User: The target is a DUF4176 domain-containing protein from Streptococcus, possibly just one domain of it. Where does the nanobody sit?

Target sequence: MSETLLPMGTVVKLKDQTELIIIGRGSLVEQNQELVYFEYTSVLVPTGYQQADQLYFFNNSDIREVVFMGYKNDAEIEFESNFYQLVKKAGFKKGVTEL

Starting nanobody: DVQLQESGGGSVQAGGSLTLSCTASGLIDDGYVMGWYRQAPGKERELIATILYSGKAFYKDSVQGRFIITRDNTGDNTKSTVTLQMNRLKPEDTAVYYCNTFRSSRLAGTWGQGTRVTVSS

Backbone model:
């Protein structure tokens, strides 16, 4: 659906009011005995990362608001421009956030 | 860069079994996910099985229960061998089978030439 990928360090507020900072893109996650991808890997603002069970995975469709747009350099622009093509070729389904 | 070589394809009658092998060489660490794909004539390539470095495996519904993916990693992170045991083969399984590798944070891989499997009725 959307082909817009947000950059690293972007802060979003999800539809459930959770405030997250993006620290990764394209993580593979086990969901319902299936390996799926999520557009974003994130951590809570302000507490951040301490261990793997504190990671939050979400997609563009989960975002209510972009609070702060992250850093874009040439490498980030190139990554964003190729992301959805690579995901399609890899063949993983997009995950769905669980409430 | 990772290099891939598939082998083990051939012809078999329906109900039979085949074992495919994929050797991935290059700088392969525990972040790489390995997968098997197939492409039937006139169809798009589809992902049918994946395996994590830990050995945890995931399957497409069409092969669940019939195919078994396993992985044997070398201790020096330069080679991984992935095996696809295909049991109770059906004519619908006729395809060229490909393996590929991906890091979980990069969904990028290199395709080999594949190995052909033909299942006759």
């Amino acid at each position: 659906m959307s082909e817009t990928l947000l950059p690293m360090g972007t802060v979003v507020k999800l539809k459930d009011q959770t405030e997250l900072i993006i620290i990764g893109r394209g993580s593979l996650v086990e969901q319902n005995q299936e390996l799926v991808y999520f557009e974003y890997t994130s951590v809570l603002v302000p507490t951040g990362y301490q261990q793997a069970d504190q990671l939050y995975f979400f997609n563009n469709s989960d975002i209510r608001e972009v609070v702060f747009m992250g850093y874009k350099n040439d490498a980030e622009i190139e990554f964003e421009s190729n992301f959805y093509q690579l995901v399609k070729k890899a063949g993983f389904k997009k995950g769905v956030t669980e409430l | 860069d990772v290099q891939l070589q598939e082998s083990g394809g051939g012809s078999v009658q329906a109900g039979g079994s085949l074992t495919l092998s994929c050797t991935a060489s290059g700088l392969i660490d525990d972040g790489y996910v390995m997968g098997w794909y197939r492409q039937a004539p006139g169809k798009e390539r589809e992902l049918i099985a994946t395996i994590l470095y830990s050995g945890k495996a995931f399957y497409k519904d069409s092969v669940q229960g019939r195919f078994i993916i396993t992985r044997d990693n070398t201790g020096d992170n330069t080679k991984s061998t992935v095996t696809l045991q295909m049991n109770r083969l059906k004519p619908e399984d006729t395809a060229v089978y490909y393996c590929n590798t991906f890091r979980s944070s990069r969904l990028a891989g290199t395709w080999g030439q594949g190995t052909r499997v033909t299942v006759s009725s």

Reply: It covers target strands bearing Leu28, Glu30 and Leu35, a helix bearing Ala90, and the following loop with Phe92. Numbering is sequential along each chain rather than by an antibody scheme. All structures and binding outcomes here come from computation, with nothing measured.

User: What does Leu107Pro do in the binder's CDR3, where the leucine rests against target Ala90?

Reply: The swap is predicted to diminish binding, and no reliable pose emerges. Proline shortens the side chain and restricts the backbone, either of which could unsettle the loop.

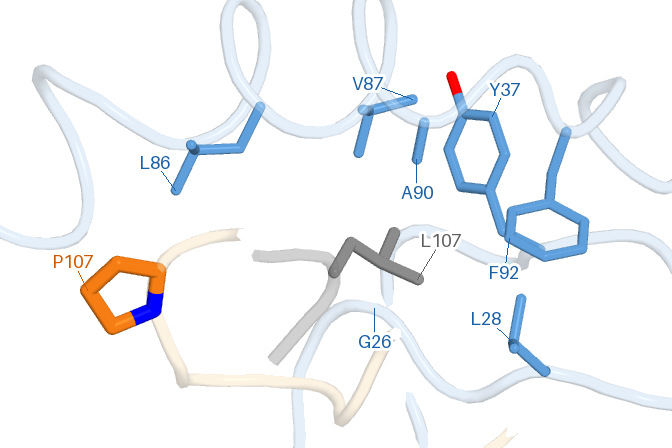
Leu107Pro, overlaid on the earlier pose near target Leu28 and Ala90, with the old side chain gray, the new one orange and target residues blue. Only one of the repeated predictions is pictured each time, with dashes for its possible hydrogen bonds; a bond that most other predictions lack is treated as absent in the text.

User: Phe58 in CDR2 lies against target Glu30, Gln33, Glu34 and Leu35. What about Phe58Ser?

Reply: Serine is predicted to diminish binding, leaving the placement uncertain. It is probably too small to cover the surface beneath the ring.

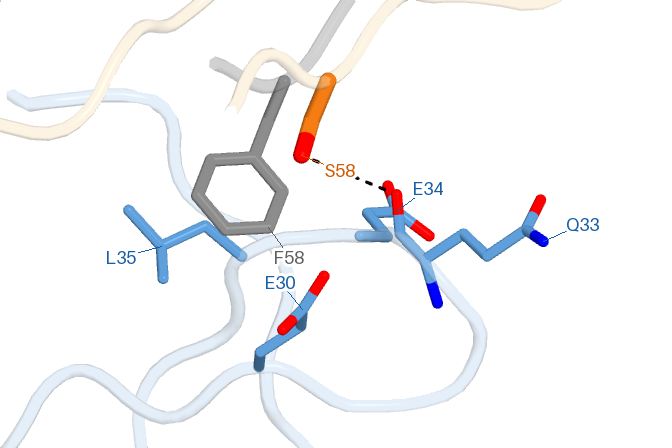
Phe58Ser beside target Glu30, Gln33, Glu34 and Leu35.

User: Suppose Phe58Leu comes with Ser104Pro and Leu107Met. Ser104 only grazes target Gly26, and the other two sit as before.

Reply: Predicted binding is essentially unchanged, so the starting design remains the current lead. Leu58 keeps target Glu34 and Leu35, Pro104 meets Gly26 and Leu28, and Met107 reaches Phe79. Nearby contacts shift too, with binder Thr50 leaving target Phe92. Gains and losses may cancel.

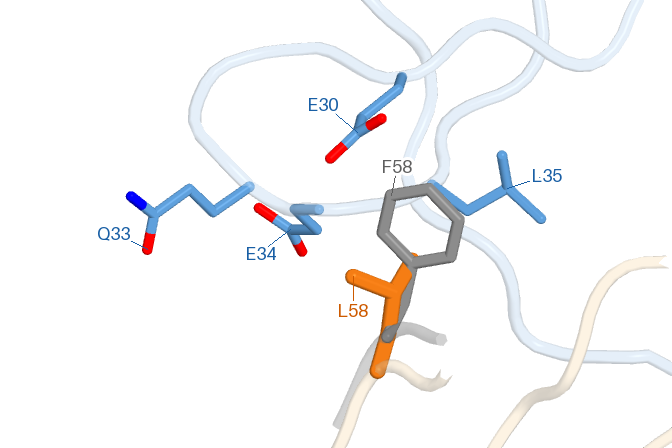
Phe58Leu beside target Glu30, Gln33, Glu34 and Leu35.

User: And Thr50Phe with Phe58Trp? Thr50 touches target Phe92, while Phe58 covers the stretch around Glu34.

Reply: Together they are predicted to diminish binding, and the pose is unresolved. Two enlarged side chains may crowd each other, though neither is tested alone.

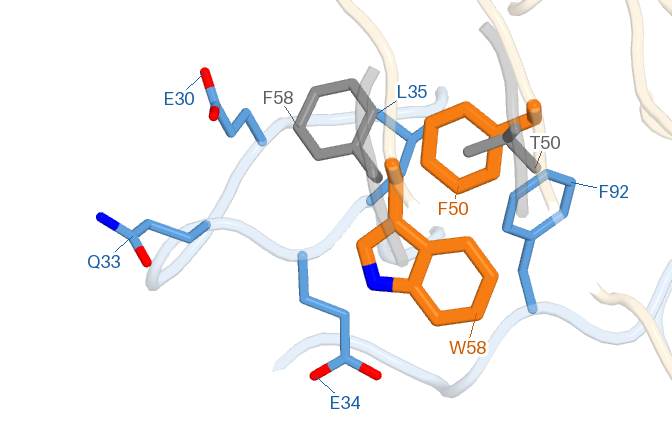
Thr50Phe and Phe58Trp near target Glu34, Leu35 and Phe92.

User: Ala108 in CDR3 has no consistent contact with the target. How does Ala108Glu fare?

Reply: It is predicted to boost binding and becomes the current lead. Glu108 reaches target Leu86, and binder Leu107 gains Gly26, while binder Phe102 loses Ala90. No new salt bridge appears, so the benefit may come from the longer side chain resettling the loop.

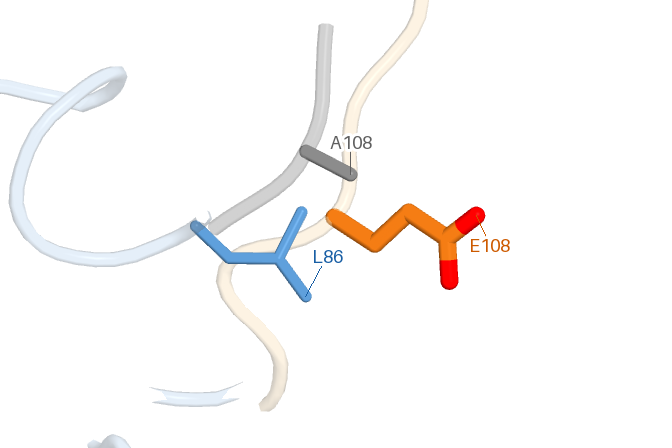
Ala108Glu beside target Leu86.

User: Next come Lys56Arg and Phe102Leu. Lys56 packs against target Glu30 and forms a salt bridge with it, and Phe102 now touches Leu28 and Phe92.

Reply: The pair is predicted to boost binding, and both swaps carry forward. Arg56 retains the salt bridge, Leu102 keeps only Phe92, and binder Glu108 slips off target Leu86. Arginine's broad charged group may suit the carboxylate, or leucine may fit more easily, but their effects cannot be separated.

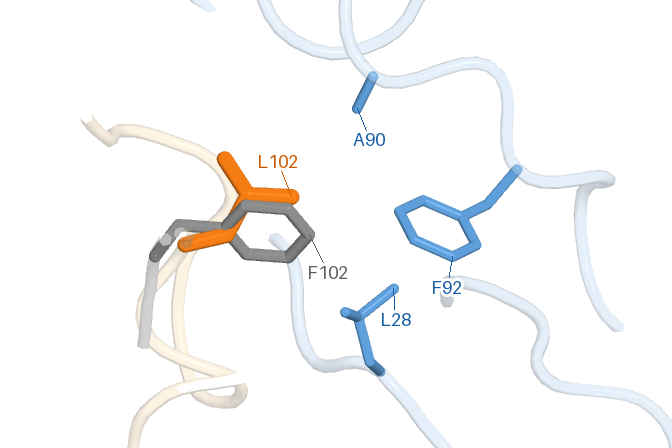
Phe102Leu near target Leu28, Ala90 and Phe92.

User: Ser105 brushes target Arg25, Gly26 and Ser27. What happens with Ser105Thr?

Reply: A boost in binding is predicted, so Thr105 joins the current lead. Its contacts are the same faint ones and don't explain the gain. Threonine's branching might steady the loop.

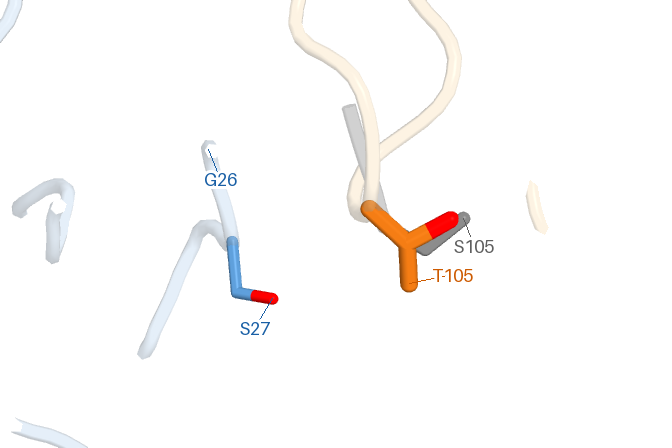
Ser105Thr beside target Gly26 and Ser27.

User: What about Thr50Lys with Phe58His? Thr50 now touches target Leu35 and Phe92, and Phe58 keeps its original neighbors.

Reply: This variant is predicted to diminish binding sharply, with no dependable pose. Lysine would put a charge between hydrophobic side chains, probably adding to any cost of a more polar ring at 58.

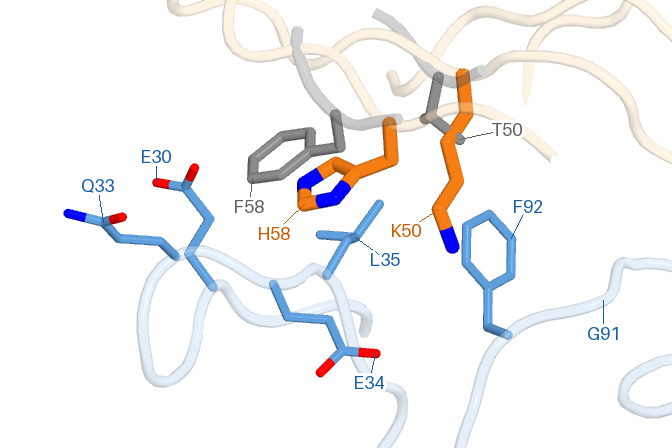
Thr50Lys and Phe58His near target Glu30, Leu35 and Phe92.

User: Consider Leu52Val, Arg56Gly and Leu107Pro. Leu52 touches target Leu35, Arg56 pairs with Glu30, and Leu107 now nestles among Gly26, Leu28, Tyr37 and Val87.

Reply: The three are predicted to diminish binding greatly, and the model cannot settle on a placement. Glycine cannot form the salt bridge and both leucines are shortened, so the harm may be shared.

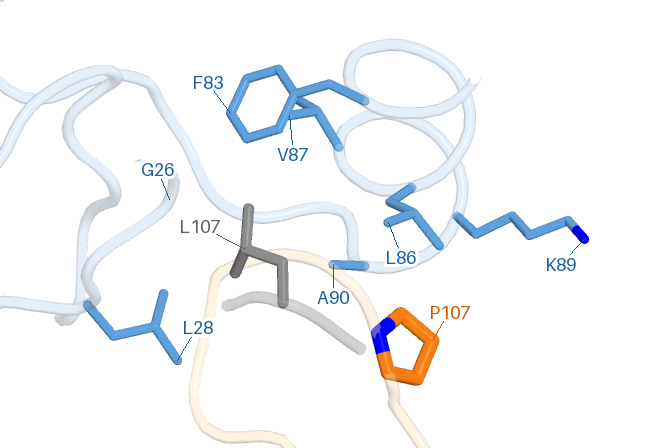
Leu107Pro, overlaid on the earlier pose near target Gly26, Leu28 and Val87.

User: Val33 in CDR1 rests on target Leu28, and Thr50 on Leu35 and Phe92. How about Val33Glu with Thr50Val?

Reply: They are predicted to diminish binding severely, and the pose is uncertain. Burying a carboxylate against leucine is a plausible cause, although losing the threonine hydroxyl could also matter.

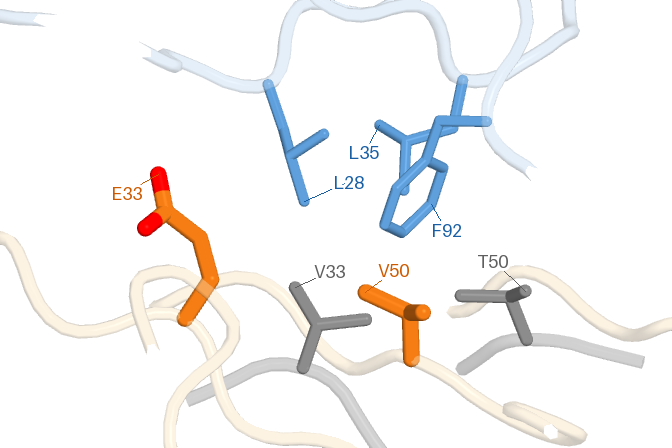
Val33Glu and Thr50Val near target Leu28, Leu35 and Phe92.

User: Take Arg56Leu, Ser104Asn and Glu108Arg. Arg56 pairs with target Glu30, Ser104 shares a backbone hydrogen bond with Leu28, and Glu108 skims Phe79 and Leu86.

Reply: Here the swaps are predicted to diminish binding steeply, without a trustworthy pose. Leucine cannot pair with Glu30, and reversing the charge at 108 may disturb CDR3 as well.

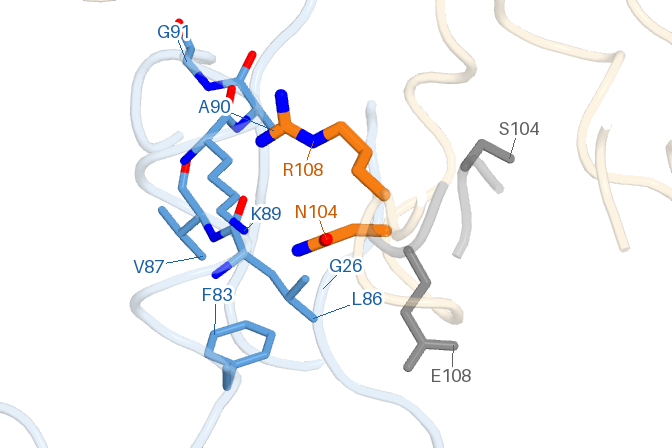
Ser104Asn and Glu108Arg, overlaid on the earlier pose near target Gly26, Leu86 and Val87.

User: And Thr50Phe, Arg56Ala and Thr105His? The old residues meet target Leu35 and Phe92, Glu30, and the strand around Gly26, respectively.

Reply: That combination is predicted to diminish binding heavily, and no clear placement results. Every variant removing the positive charge at 56 has fared badly, which suggests the salt bridge matters, though each carries other swaps.

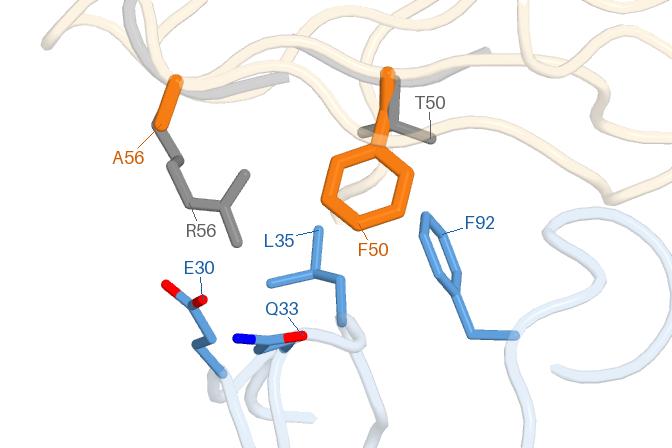
Thr50Phe and Arg56Ala, overlaid on the earlier pose near target Glu30, Leu35 and Phe92.

User: What does Leu107Phe do alone, given the leucine's contacts with target Gly26, Leu28, Tyr37 and Val87?

Reply: Phenylalanine is predicted to diminish binding. The ring trades Tyr37 for target Phe83, Leu86 and Phe92, but two backbone hydrogen bonds disappear: binder Ser104 to target Leu28, and binder Arg106 to target Gly26. Its bulk probably pushes the loop off the strand, outweighing the wider packing.

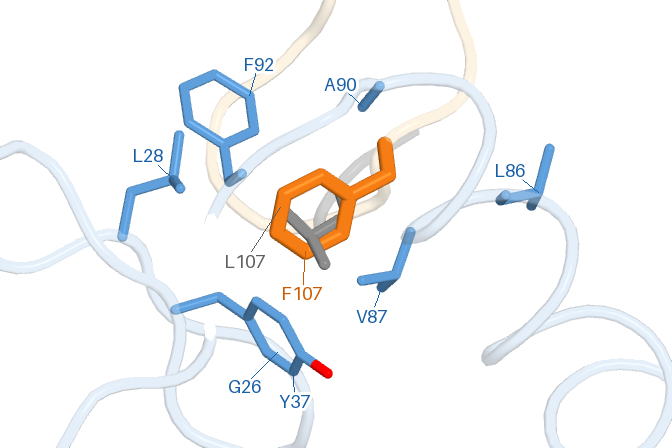
Leu107Phe among target Gly26, Leu28, Tyr37, Leu86, Val87 and Phe92.

User: What about Phe58His by itself, where the ring covers target Glu30, Gln33, Glu34 and Leu35?

Reply: It is predicted to diminish binding. Histidine adds a hydrogen bond to Glu30 and keeps the other contacts except Gln33. The new bond apparently cannot make up for a smaller, less hydrophobic ring.

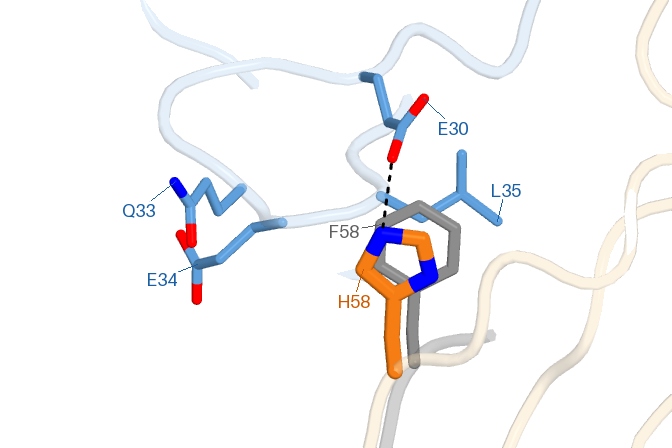
Phe58His beside target Glu30, Gln33, Glu34 and Leu35.

User: And Thr50Tyr, at the spot touching target Leu35 and Phe92?

Reply: The model expects this to diminish binding. Tyrosine keeps both contacts and hydrogen-bonds to the Leu35 backbone. However, binder Phe58 loses target Glu30 and Leu35, and binder Val33 shifts from target Leu28 to Leu35. The large ring seems to displace its neighbors.

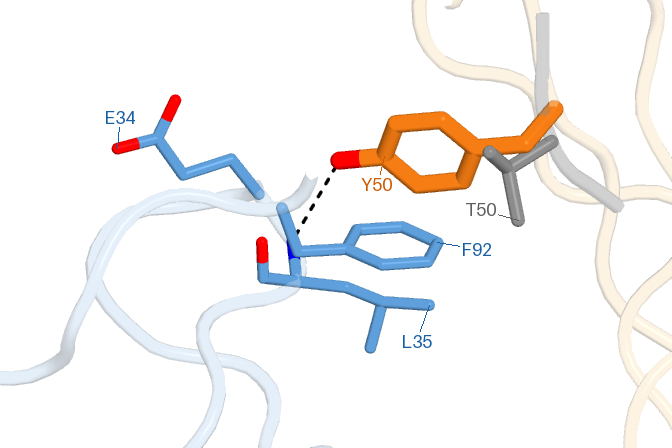
Thr50Tyr near target Glu34, Leu35 and Phe92.

User: Now Leu52Tyr, Leu102Ile and Leu107Ser. These leucines touch target Leu35, Phe92, and the patch around Leu28 and Val87, respectively.

Reply: Replacing all three is predicted to diminish binding drastically, leaving no credible pose. Serine may leave that hydrophobic patch uncovered, while the other two swaps could fit poorly.

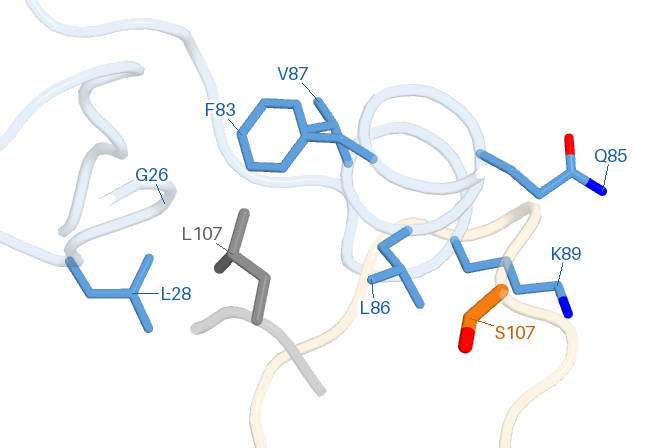
Leu107Ser, overlaid on the earlier pose near target Gly26, Leu28 and Val87.

User: How does Phe58Ile fare with Glu108Arg? Phe58 covers the stretch around target Glu34, and Glu108 lightly touches Phe79 and Leu86.

Reply: This pairing is predicted to diminish binding greatly, and the placement is unreliable. Isoleucine lacks the ring's flat face, but leucine was tolerated there in another combination, so branching near the backbone or the charge reversal may be responsible.

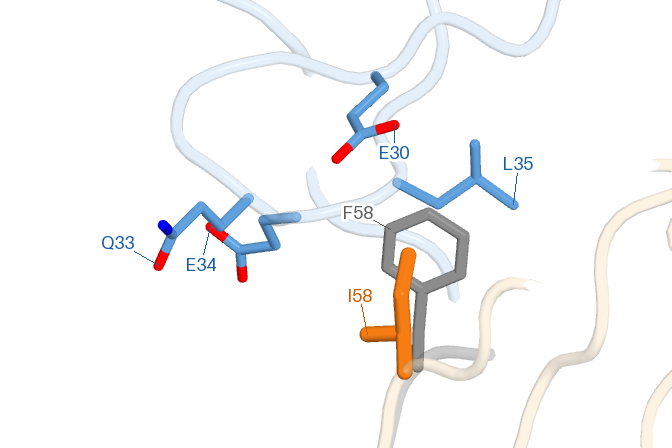
Phe58Ile, overlaid on the earlier pose near target Glu30, Gln33, Glu34 and Leu35.

User: What if Arg56Lys and Thr105Ser restore the starting residues? Arg56 pairs with target Glu30, and Thr105 brushes Arg25, Gly26 and Ser27.

Reply: Going back is predicted to diminish binding. The salt bridge and light contacts persist, so they offer no explanation. The result agrees with the earlier gain from threonine and leaves arginine's own contribution open.

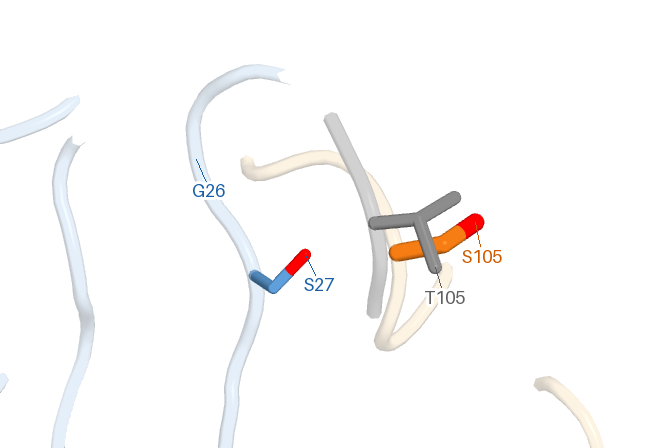
Thr105Ser beside target Gly26 and Ser27.

User: Consider Arg103Ser, Ser104Leu and Leu107Gly. Arg103 has no stable contact, Ser104 bonds through its backbone to target Leu28, and Leu107 touches Gly26, Leu28, Tyr37 and Val87.

Reply: These are predicted to boost binding greatly, and all three carry forward. Leu104 packs against target Gly26, Leu28, Leu86 and Val87, while Ser103 grazes Leu86 and Gly107 skims Phe79 and Leu86. Binder Leu102 gains target Leu86 and Ala90, and binder Thr105 settles onto target Gly26, although binder Arg106 loses its backbone bond there. Leu104 seems to take over the role of Leu107, with glycine making room, but no swap is isolated.

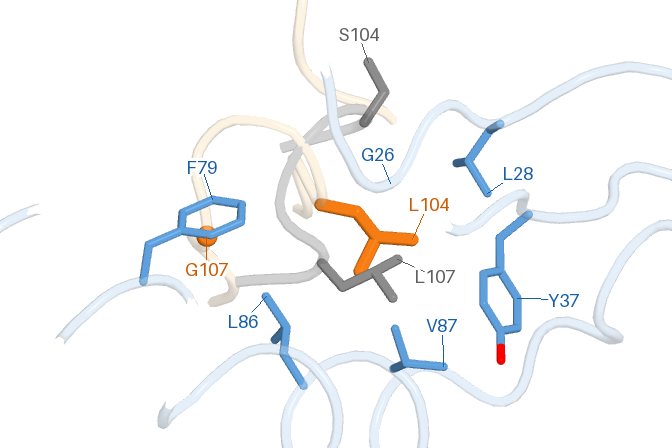
Ser104Leu and Leu107Gly, with the old binder overlaid on the new pose, near target Gly26, Leu28, Leu86 and Val87.

User: Which design is best overall?

Reply: That last variant, which has a confidently modelled interface and is predicted to bind far better than the start. It carries Lys56Arg, Phe102Leu, Arg103Ser, Ser104Leu, Ser105Thr, Leu107Gly and Ala108Glu.

Final nanobody: DVQLQESGGGSVQAGGSLTLSCTASGLIDDGYVMGWYRQAPGKERELIATILYSGRAFYKDSVQGRFIITRDNTGDNTKSTVTLQMNRLKPEDTAVYYCNTLSLTRGEGTWGQGTRVTVSS

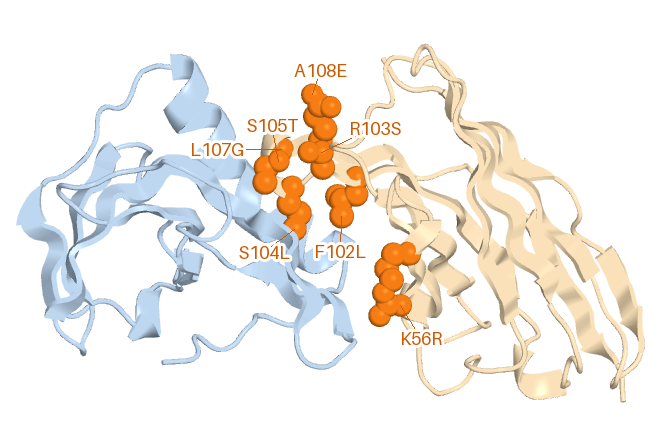
The final complex, with the target pale blue, the binder pale orange and side chains differing from the start as orange spheres.

User: So what does this target want from a binder?

Reply: The predictions favor hydrophobic cover between its strand and helix. Binder Leu104 spans target Leu28, Leu86 and Val87, alongside Gly107, while binder Leu102 covers target Leu86, Ala90 and Phe92. Threonine is preferred at 105 and glutamate over alanine at 108. In the binder's framework, Tyr37 hydrogen-bonds to the target Ala90 backbone, Leu47 meets Phe92, and Trp111 lies against Leu86, Lys89 and Ala90.

Elsewhere they favor a positive side chain at binder 56 for target Glu30, phenylalanine at 58 over Glu34 and Leu35, compact threonine at 50, and nonpolar valine at 33 against Leu28.

They disfavor bulky rings at 50, phenylalanine or proline at 107, and small or polar residues at 58. Charges at 33 or 50, arginine at 108 and an uncharged 56 also look risky, though these appear only in combinations. An extra contact or hydrogen bond is unlikely to help if it disrupts the packing around it.